Target, a helix-turn-helix transcriptional regulator from an unclassified Bradyrhizobium: MFLGEIFWKRAILRAMEATRADSKEAVAARLRLLRQVVAGGNQTAFAARLGIEVKRWNNFERGSPLSKEVAILIVQKFPDITLDWLFLGRSDGLTVKRQRELEQAGNSGITPAGRPSSSRGG

Starting design, a 94-residue minibinder: NPISEKTLARIIFRALAKADDREEGLRYLKKIERRLRLSPKNRRLLASIIRAAEKGDSPEAIASILIRFVIENDLVDEDFNNFADLDDFDDLLD

In silico complex, binder last:
Amino acid sequence: MFLGEIFWKRAILRAMEATRADSKEAVAARLRLLRQVVAGGNQTAFAARLGIEVKRWNNFERGSPLSKEVAILIVQKFPDITLDWLFLGRSDGLTVKRQRELEQAGNSGITPAGRPSSSRGG
Amino acid sequence: NPISEKTLARIIFRALAKADDREEGLRYLKKIERRLRLSPKNRRLLASIIRAAEKGDSPEAIASILIRFVIENDLVDEDFNNFADLDDFDDLLD
Repeated sequence: MFLGEIFWKRAILRAMEATRADSKEAVAARLRLLRQVVAGGNQTAFAARLGIEVKRWNNFERGSPLSKEVAILIVQKFPDITLDWLFLGRSDGLTVKRQRELEQAGNSGITPAGRPSSSRGG
Repeated sequence: NPISEKTLARIIFRALAKADDREEGLRYLKKIERRLRLSPKNRRLLASIIRAAEKGDSPEAIASILIRFVIENDLVDEDFNNFADLDDFDDLLD
């Protein structure tokens, strides 16, 4: 095995760790979805509901590792959200209604502000 | 019918990870471009990755294009980065 071949594959695989469901990037993306579902664009209101500073909340949305303390606050304040969803992206413990809401928020380019020109045939 | 964004992203990931170097990665990406029916959005993603590879961008920079697409389009789930499933696409790259 040549060193150059090792570097290419390792570099690709290491970089793509960001797409693991348990990566800090994926957790941050789900936190943004949750905030959008329950508070729209209002990070300040969302952070206030959890009892934490908005700067701290924004750090989690930007990829800081979600703390155990804040994860517990989330599931206490929103009992239809699960730790499995927050940390692993598993939806099987969510209600059907919550799953649908989170899916719609994730598809925001399809539903809300990004729908200017597409036809809606079927 | 055009393939989904998630399916394309997984196939591109497999192609880049399977390749031994940039030249082989680029050959795989061009096969994907020729062999699959792609929506305009998917075609733009693949074209930008091919362009980055042709320009000599690092593997990290090339992967970053894919990663941004995956995260911004909410394509991550528990199976997205499952390497065992990536072998199912090897026939596409032959």

The site was largely helical. The binder's first and fourth helices lay against a mostly nonpolar stretch of the target, through Trp8, Ile12, Ala15 and Met16, and a binder loop reached Thr19 and Ala21. Every structure and binding effect described here was computed rather than measured.

## Design 1: V76K and F80W

Both mutations fell in that binder loop, where Val76 touched the target's Thr19 and Ala21, and Phe80 touched Thr19. Together they pushed predicted binding sharply downward. The model could not place the variant reliably; either the charged lysine or the bulkier indole may have been a poor fit.

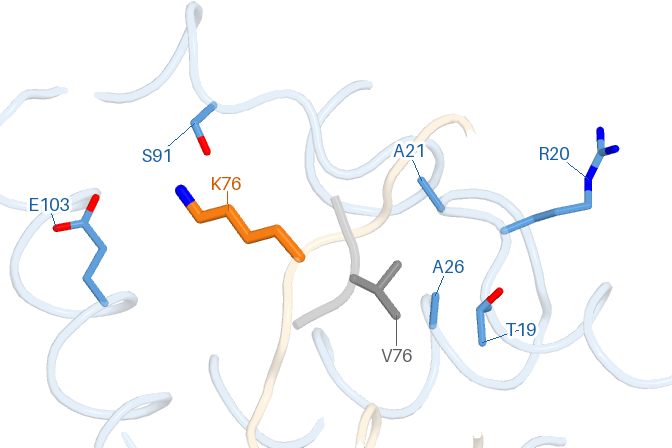
V76K overlaid on the earlier pose near target Thr19, Ala21 and Ala26, with the old side chain gray, the new one orange and target residues blue. Dashes in these pictures mark polar contacts in a single prediction; some don't hold up in repeat predictions, and the text doesn't count them.

## Design 2: L16V, D20E and E78T

The binder's Leu16 touched target Ile12 and made a backbone hydrogen bond to Trp8. Asp20 formed a salt bridge with target Lys9, close to Glu5, while Glu78 grazed target Ala21 and Arg90. With these mutations, modelled binding appeared greatly diminished. No dependable complex emerged, and the three effects could not be separated.

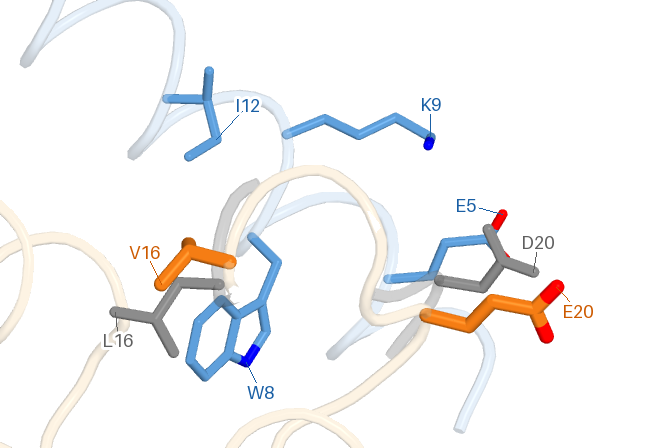
D20E and L16V with target Glu5, Trp8, Lys9 and Ile12.

## Design 3: R22E

Arg22, in the binder's second helix, lay against target Trp8. The computed change in binding was a large decrease, leaving no trustworthy pose. Arginine can lay its positive charge over an indole ring, an interaction that the shorter, negative glutamate probably could not replace.

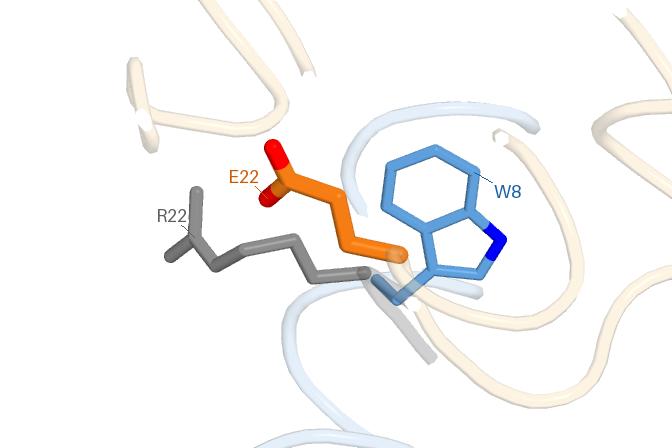
R22E with target Trp8.

## Design 4: F80N

This mutation replaced the binder's Phe80, a loop residue touching target Thr19. The variant was expected to bind far more weakly than the running best. Its placement was uncertain, but a small polar amide presumably gave up useful nonpolar packing.

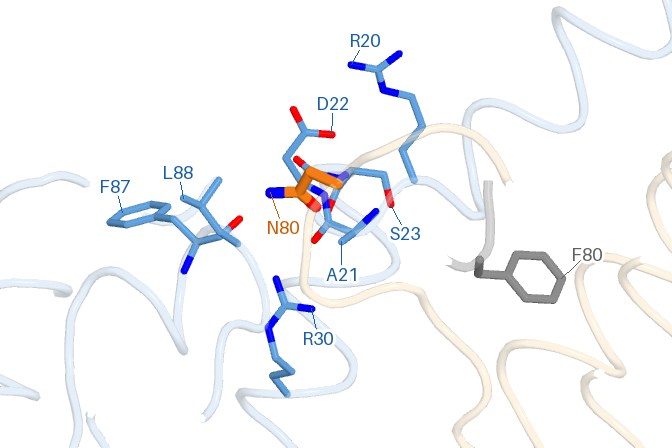
F80N overlaid on the earlier pose near target Arg20, Ala21, Phe87 and Leu88.

## Design 5: K18R

Lys18, in the binder's first helix, only brushed target Lys9. With K18R installed, the binder was predicted to be about equivalent, and the mutation was not kept. Arg18 made a backbone hydrogen bond to Lys9, while binder Ile71 reached target Ala26 and binder Glu78 paired with target Arg90. These additions apparently mattered little.

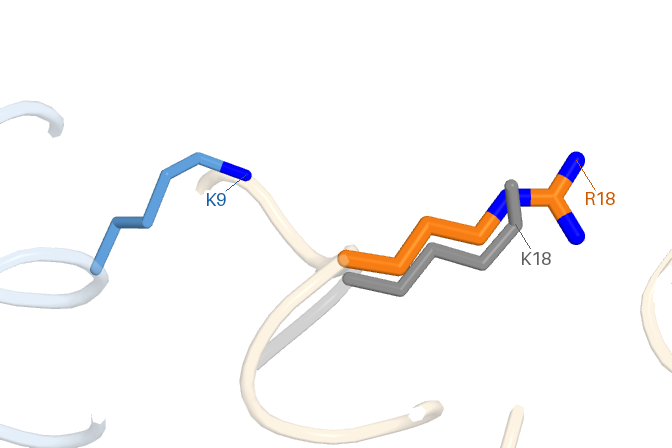
K18R with target Lys9.

## Design 6: D74N

The binder's loop residue Asp74 sat at the fringe of target Leu33 and Gly106. Predicted binding improved greatly, and this became the running best. Asn74 settled against both residues, probably because a neutral amide is cheaper to bury beside leucine than a carboxylate. The salt bridge from binder Glu78 to target Arg90 also appeared, though it had brought no benefit in design 5.

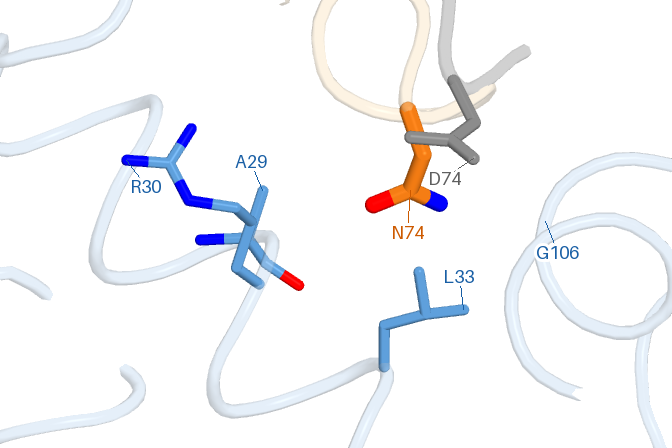
D74N with target Ala29, Arg30, Leu33 and Gly106.

## Design 7: A63W and D77E

Ala63, in the binder's fourth helix, lightly touched target Ile12, Ala15 and Met16, and loop residue Asp77 skimmed target Ala21 and Gly89. The pair drove computed binding steeply downward, with no convincing pose. Tryptophan may have been too large for the gap between helices, although D77E was not tested separately.

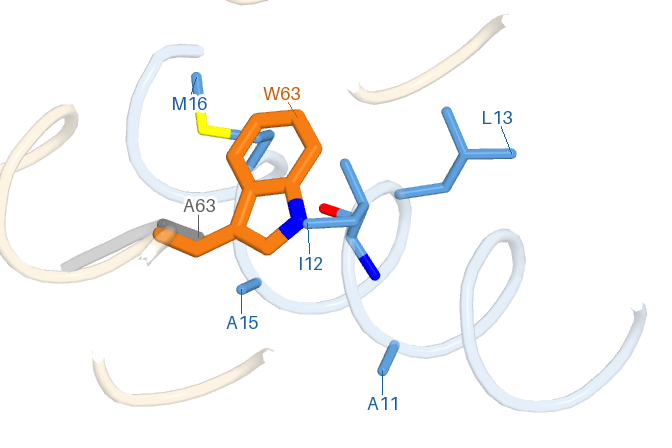
A63W overlaid on the earlier pose near target Ile12, Ala15 and Met16.

## Design 8: E60Y and N81Y

Glu60, in the binder's fourth helix, grazed target Ala11, and loop residue Asn81 hydrogen-bonded to target Thr19. With both tyrosines present, predicted binding appeared much diminished. The model found no reliable arrangement, so the responsible mutation remained unclear.

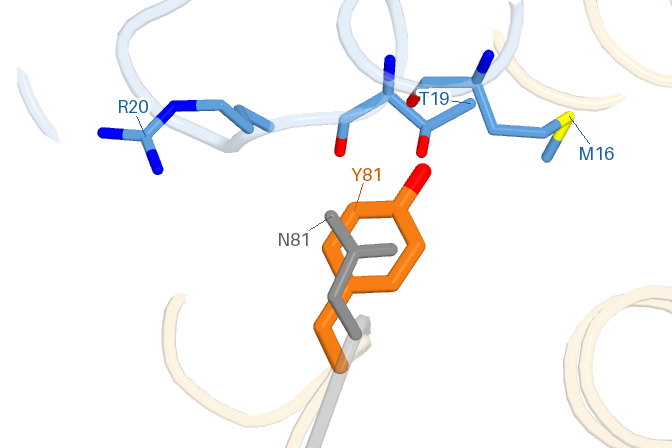
N81Y overlaid on the earlier pose near target Met16, Thr19 and Arg20.

## Design 9: E72Q and V76A

Glu72, in the binder's fourth helix, had no consistent partner, while Val76 touched target Thr19, Ala21 and Ala26. The computed change was a plain increase in binding, and both mutations entered the running best.

Gln72 still lacked a steady contact. Ala76 kept Thr19, lost the two alanines and gained a backbone hydrogen bond to target Arg30, while binder Ile71 reached Ala26. A smaller side chain may have let the loop sit closer, but removing the charge at 72 could also have helped.

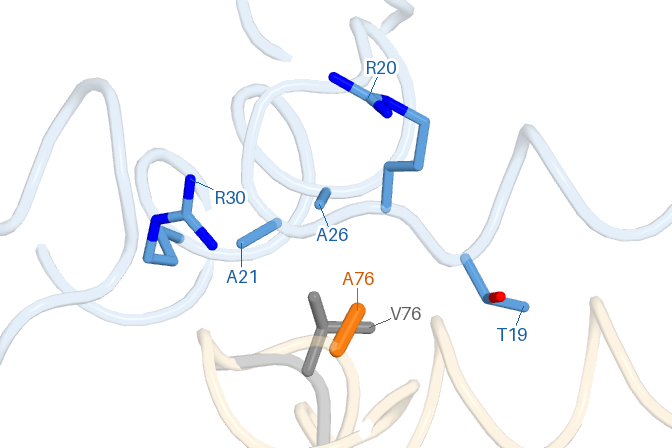
V76A with target Thr19, Ala21, Ala26 and Arg30.

## Design 10: N81F

In the running best, binder Asn81 only skirted target Thr19 and Arg20. The N81F variant was expected to bind much more weakly. Phe81 met target Met16 and Thr19, and binder Phe13 shifted from target Leu13 to Ala15 and Thr19. Binder Ala17 gained a backbone hydrogen bond to target Lys9, but Pro59 lost target Ile12 and Leu66 lost Met16. The new ring may have disturbed packing without enough compensation in this background.

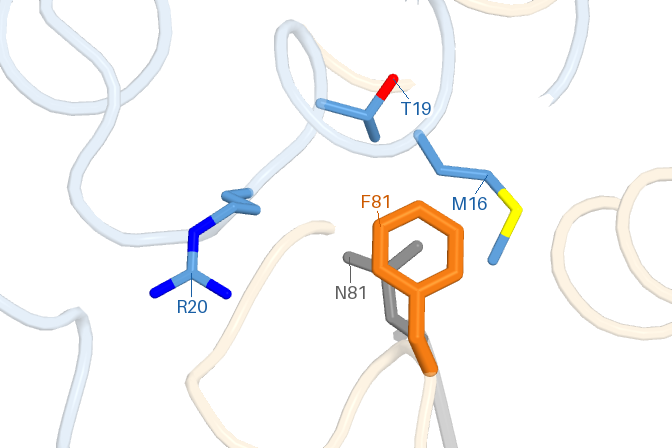
N81F with target Met16, Thr19 and Arg20.

## Design 11: G25A and N81F

Gly25, in the binder's second helix, had no regular target contact, and Asn81 again lay at the edge of target Thr19 and Arg20. With both mutations installed, the binder was predicted to be far inferior. Ala25 reached target Trp8, while binder Arg22 lost it. Phe81 touched target Met16, Thr19 and Arg20, and binder Phe13, Ala17 and Pro59 changed partners as before. The added methyl evidently did not rescue N81F.

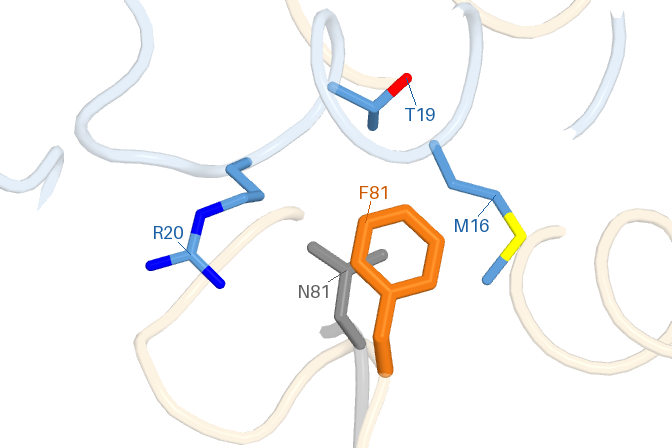
N81F with target Met16, Thr19 and Arg20, the old binder overlaid on the new pose.

## Design 12: I71F, E78P and N81F

Ile71, in the binder's fourth helix, touched target Glu25 and Ala26. Glu78 held its salt bridge with target Arg90, and Asn81 lay loosely by Thr19 and Arg20. Modelled binding plainly improved, and all three mutations joined the running best.

Phe71 spread across target Thr19, Glu25, Ala26 and Ala29. Pro78 gave up the salt bridge and rested against target Leu88 and Arg90, while Phe81 covered Met16 and Thr19. The rearrangements seen in design 10 recurred, so they alone could not explain that loss. The difference lay with I71F, E78P or both, perhaps through broader packing or a stiffer loop.

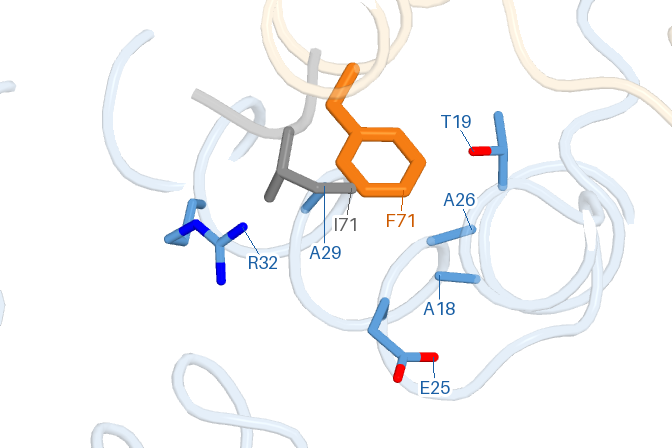
I71F with target Thr19, Glu25, Ala26 and Ala29.

## Design 13: L16I

Leu16, in the binder's first helix, touched target Trp8 and Ile12, with a backbone hydrogen bond to Trp8. Its isomer sent predicted binding sharply downward. Ile16 kept Trp8 but lost Ile12, and binder Asp20 lost both its salt bridge to target Lys9 and its contact with Glu5. Branching next to the backbone may fit badly here, consistent with the valine in design 2.

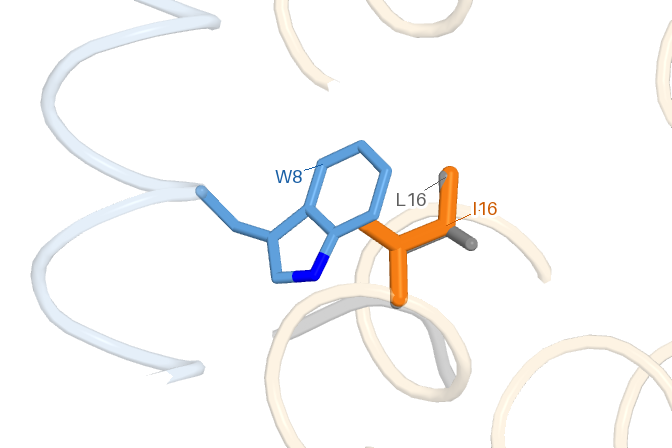
L16I with target Trp8, the old binder overlaid on the new pose.

## Design 14: I62D, F71I and F81I

Ile62, in the binder's fourth helix, touched target Trp8. Phe71 covered the target's Thr19, Glu25, Ala26 and Ala29, and Phe81 its Met16 and Thr19. With these mutations, computed binding appeared greatly diminished, and no credible pose remained. Putting a charge against Trp8 and removing two rings could each have contributed.

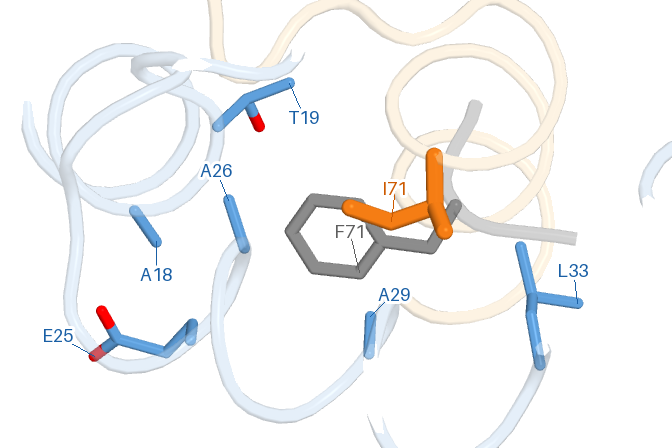
F71I overlaid on the earlier pose near target Thr19, Glu25, Ala26 and Ala29.

## Design 15: F13M and A17N

In the binder's first helix, Phe13 contacted target Ala15, Met16 and Thr19, and Ala17 made a backbone hydrogen bond to target Lys9. The predicted change was a large decrease in binding, with the complex left ill-defined. Methionine may have packed less well than the ring, or asparagine may have unsettled the helix.

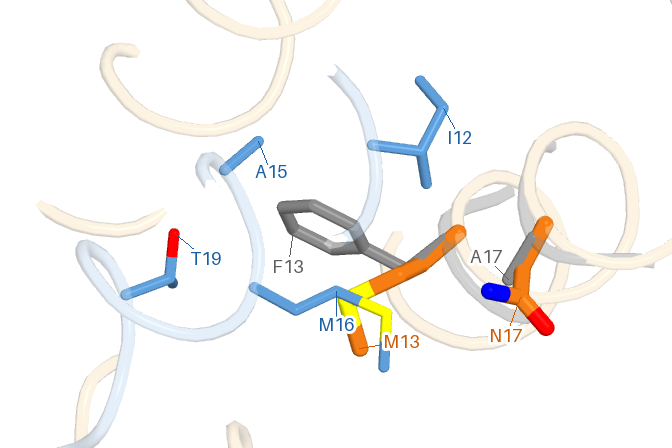
A17N and F13M overlaid on the earlier pose near target Ile12, Ala15, Met16 and Thr19.

## Design 16: Q72L

The binder's Gln72 now made glancing contact with target Leu33, Leu102, Glu103 and Gly106. The Q72L variant was expected to bind on par with the running best, and was not kept. Leu72 rested on Gly106, which probably offered little surface to bury.

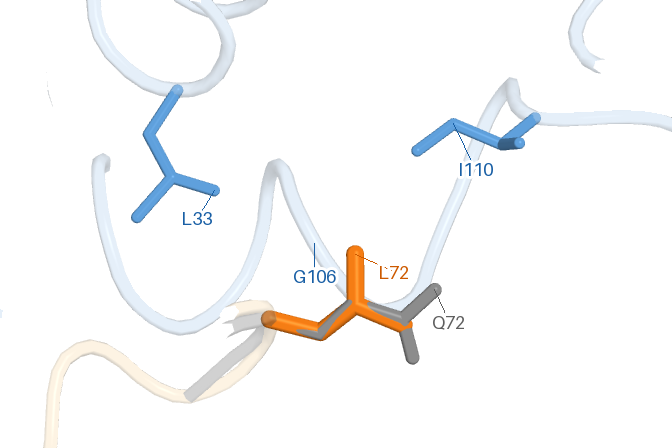
Q72L with target Leu33, Gly106 and Ile110.

## What the target wants

Design 12 was the overall best, carrying I71F, E72Q, D74N, V76A, E78P and N81F. It was predicted to bind far better than the start, with a confidently modelled interface.

Final sequence: NPISEKTLARIIFRALAKADDREEGLRYLKKIERRLRLSPKNRRLLASIIRAAEKGDSPEAIASILIRFVFQNNLADPDFFNFADLDDFDDLLD

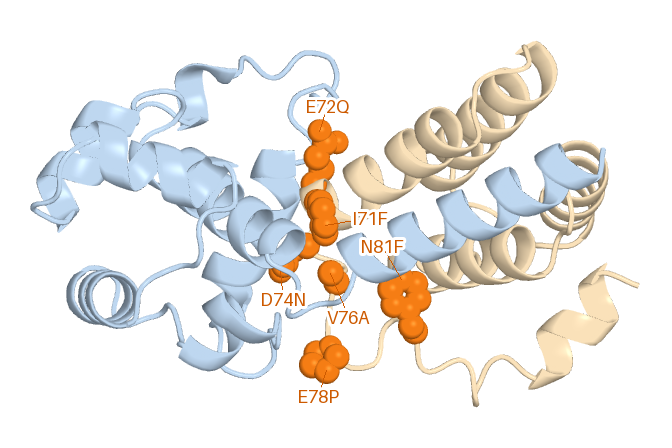
The final complex, target pale blue and binder pale orange, with side chains that differ from the start as orange spheres.

The predictions favored nonpolar coverage of the target helix from Trp8 to Thr19. Binder Leu16, Arg22, Pro59 and Ile62 surrounded Trp8, with Asp20 pairing with target Lys9 nearby. Binder Phe13, Phe71 and Phe81 converged on target Thr19, though Phe81 was favored only alongside Phe71 and Pro78.

In the binder loop, the clearest preference was a neutral amide at 74, which in the final model touched target Leu33 and hydrogen-bonded to Trp85 and Ser91. A small residue at 76 and proline at 78 belonged to favored combinations, while positions 18 and 72 tolerated the changes tried.

The predictions argued against β-branching at binder position 16, an acid at 22 or 74, and a small polar residue at 80. Tryptophan at 63, lysine at 76 and aspartate at 62 also looked risky, though each was tested only with other mutations.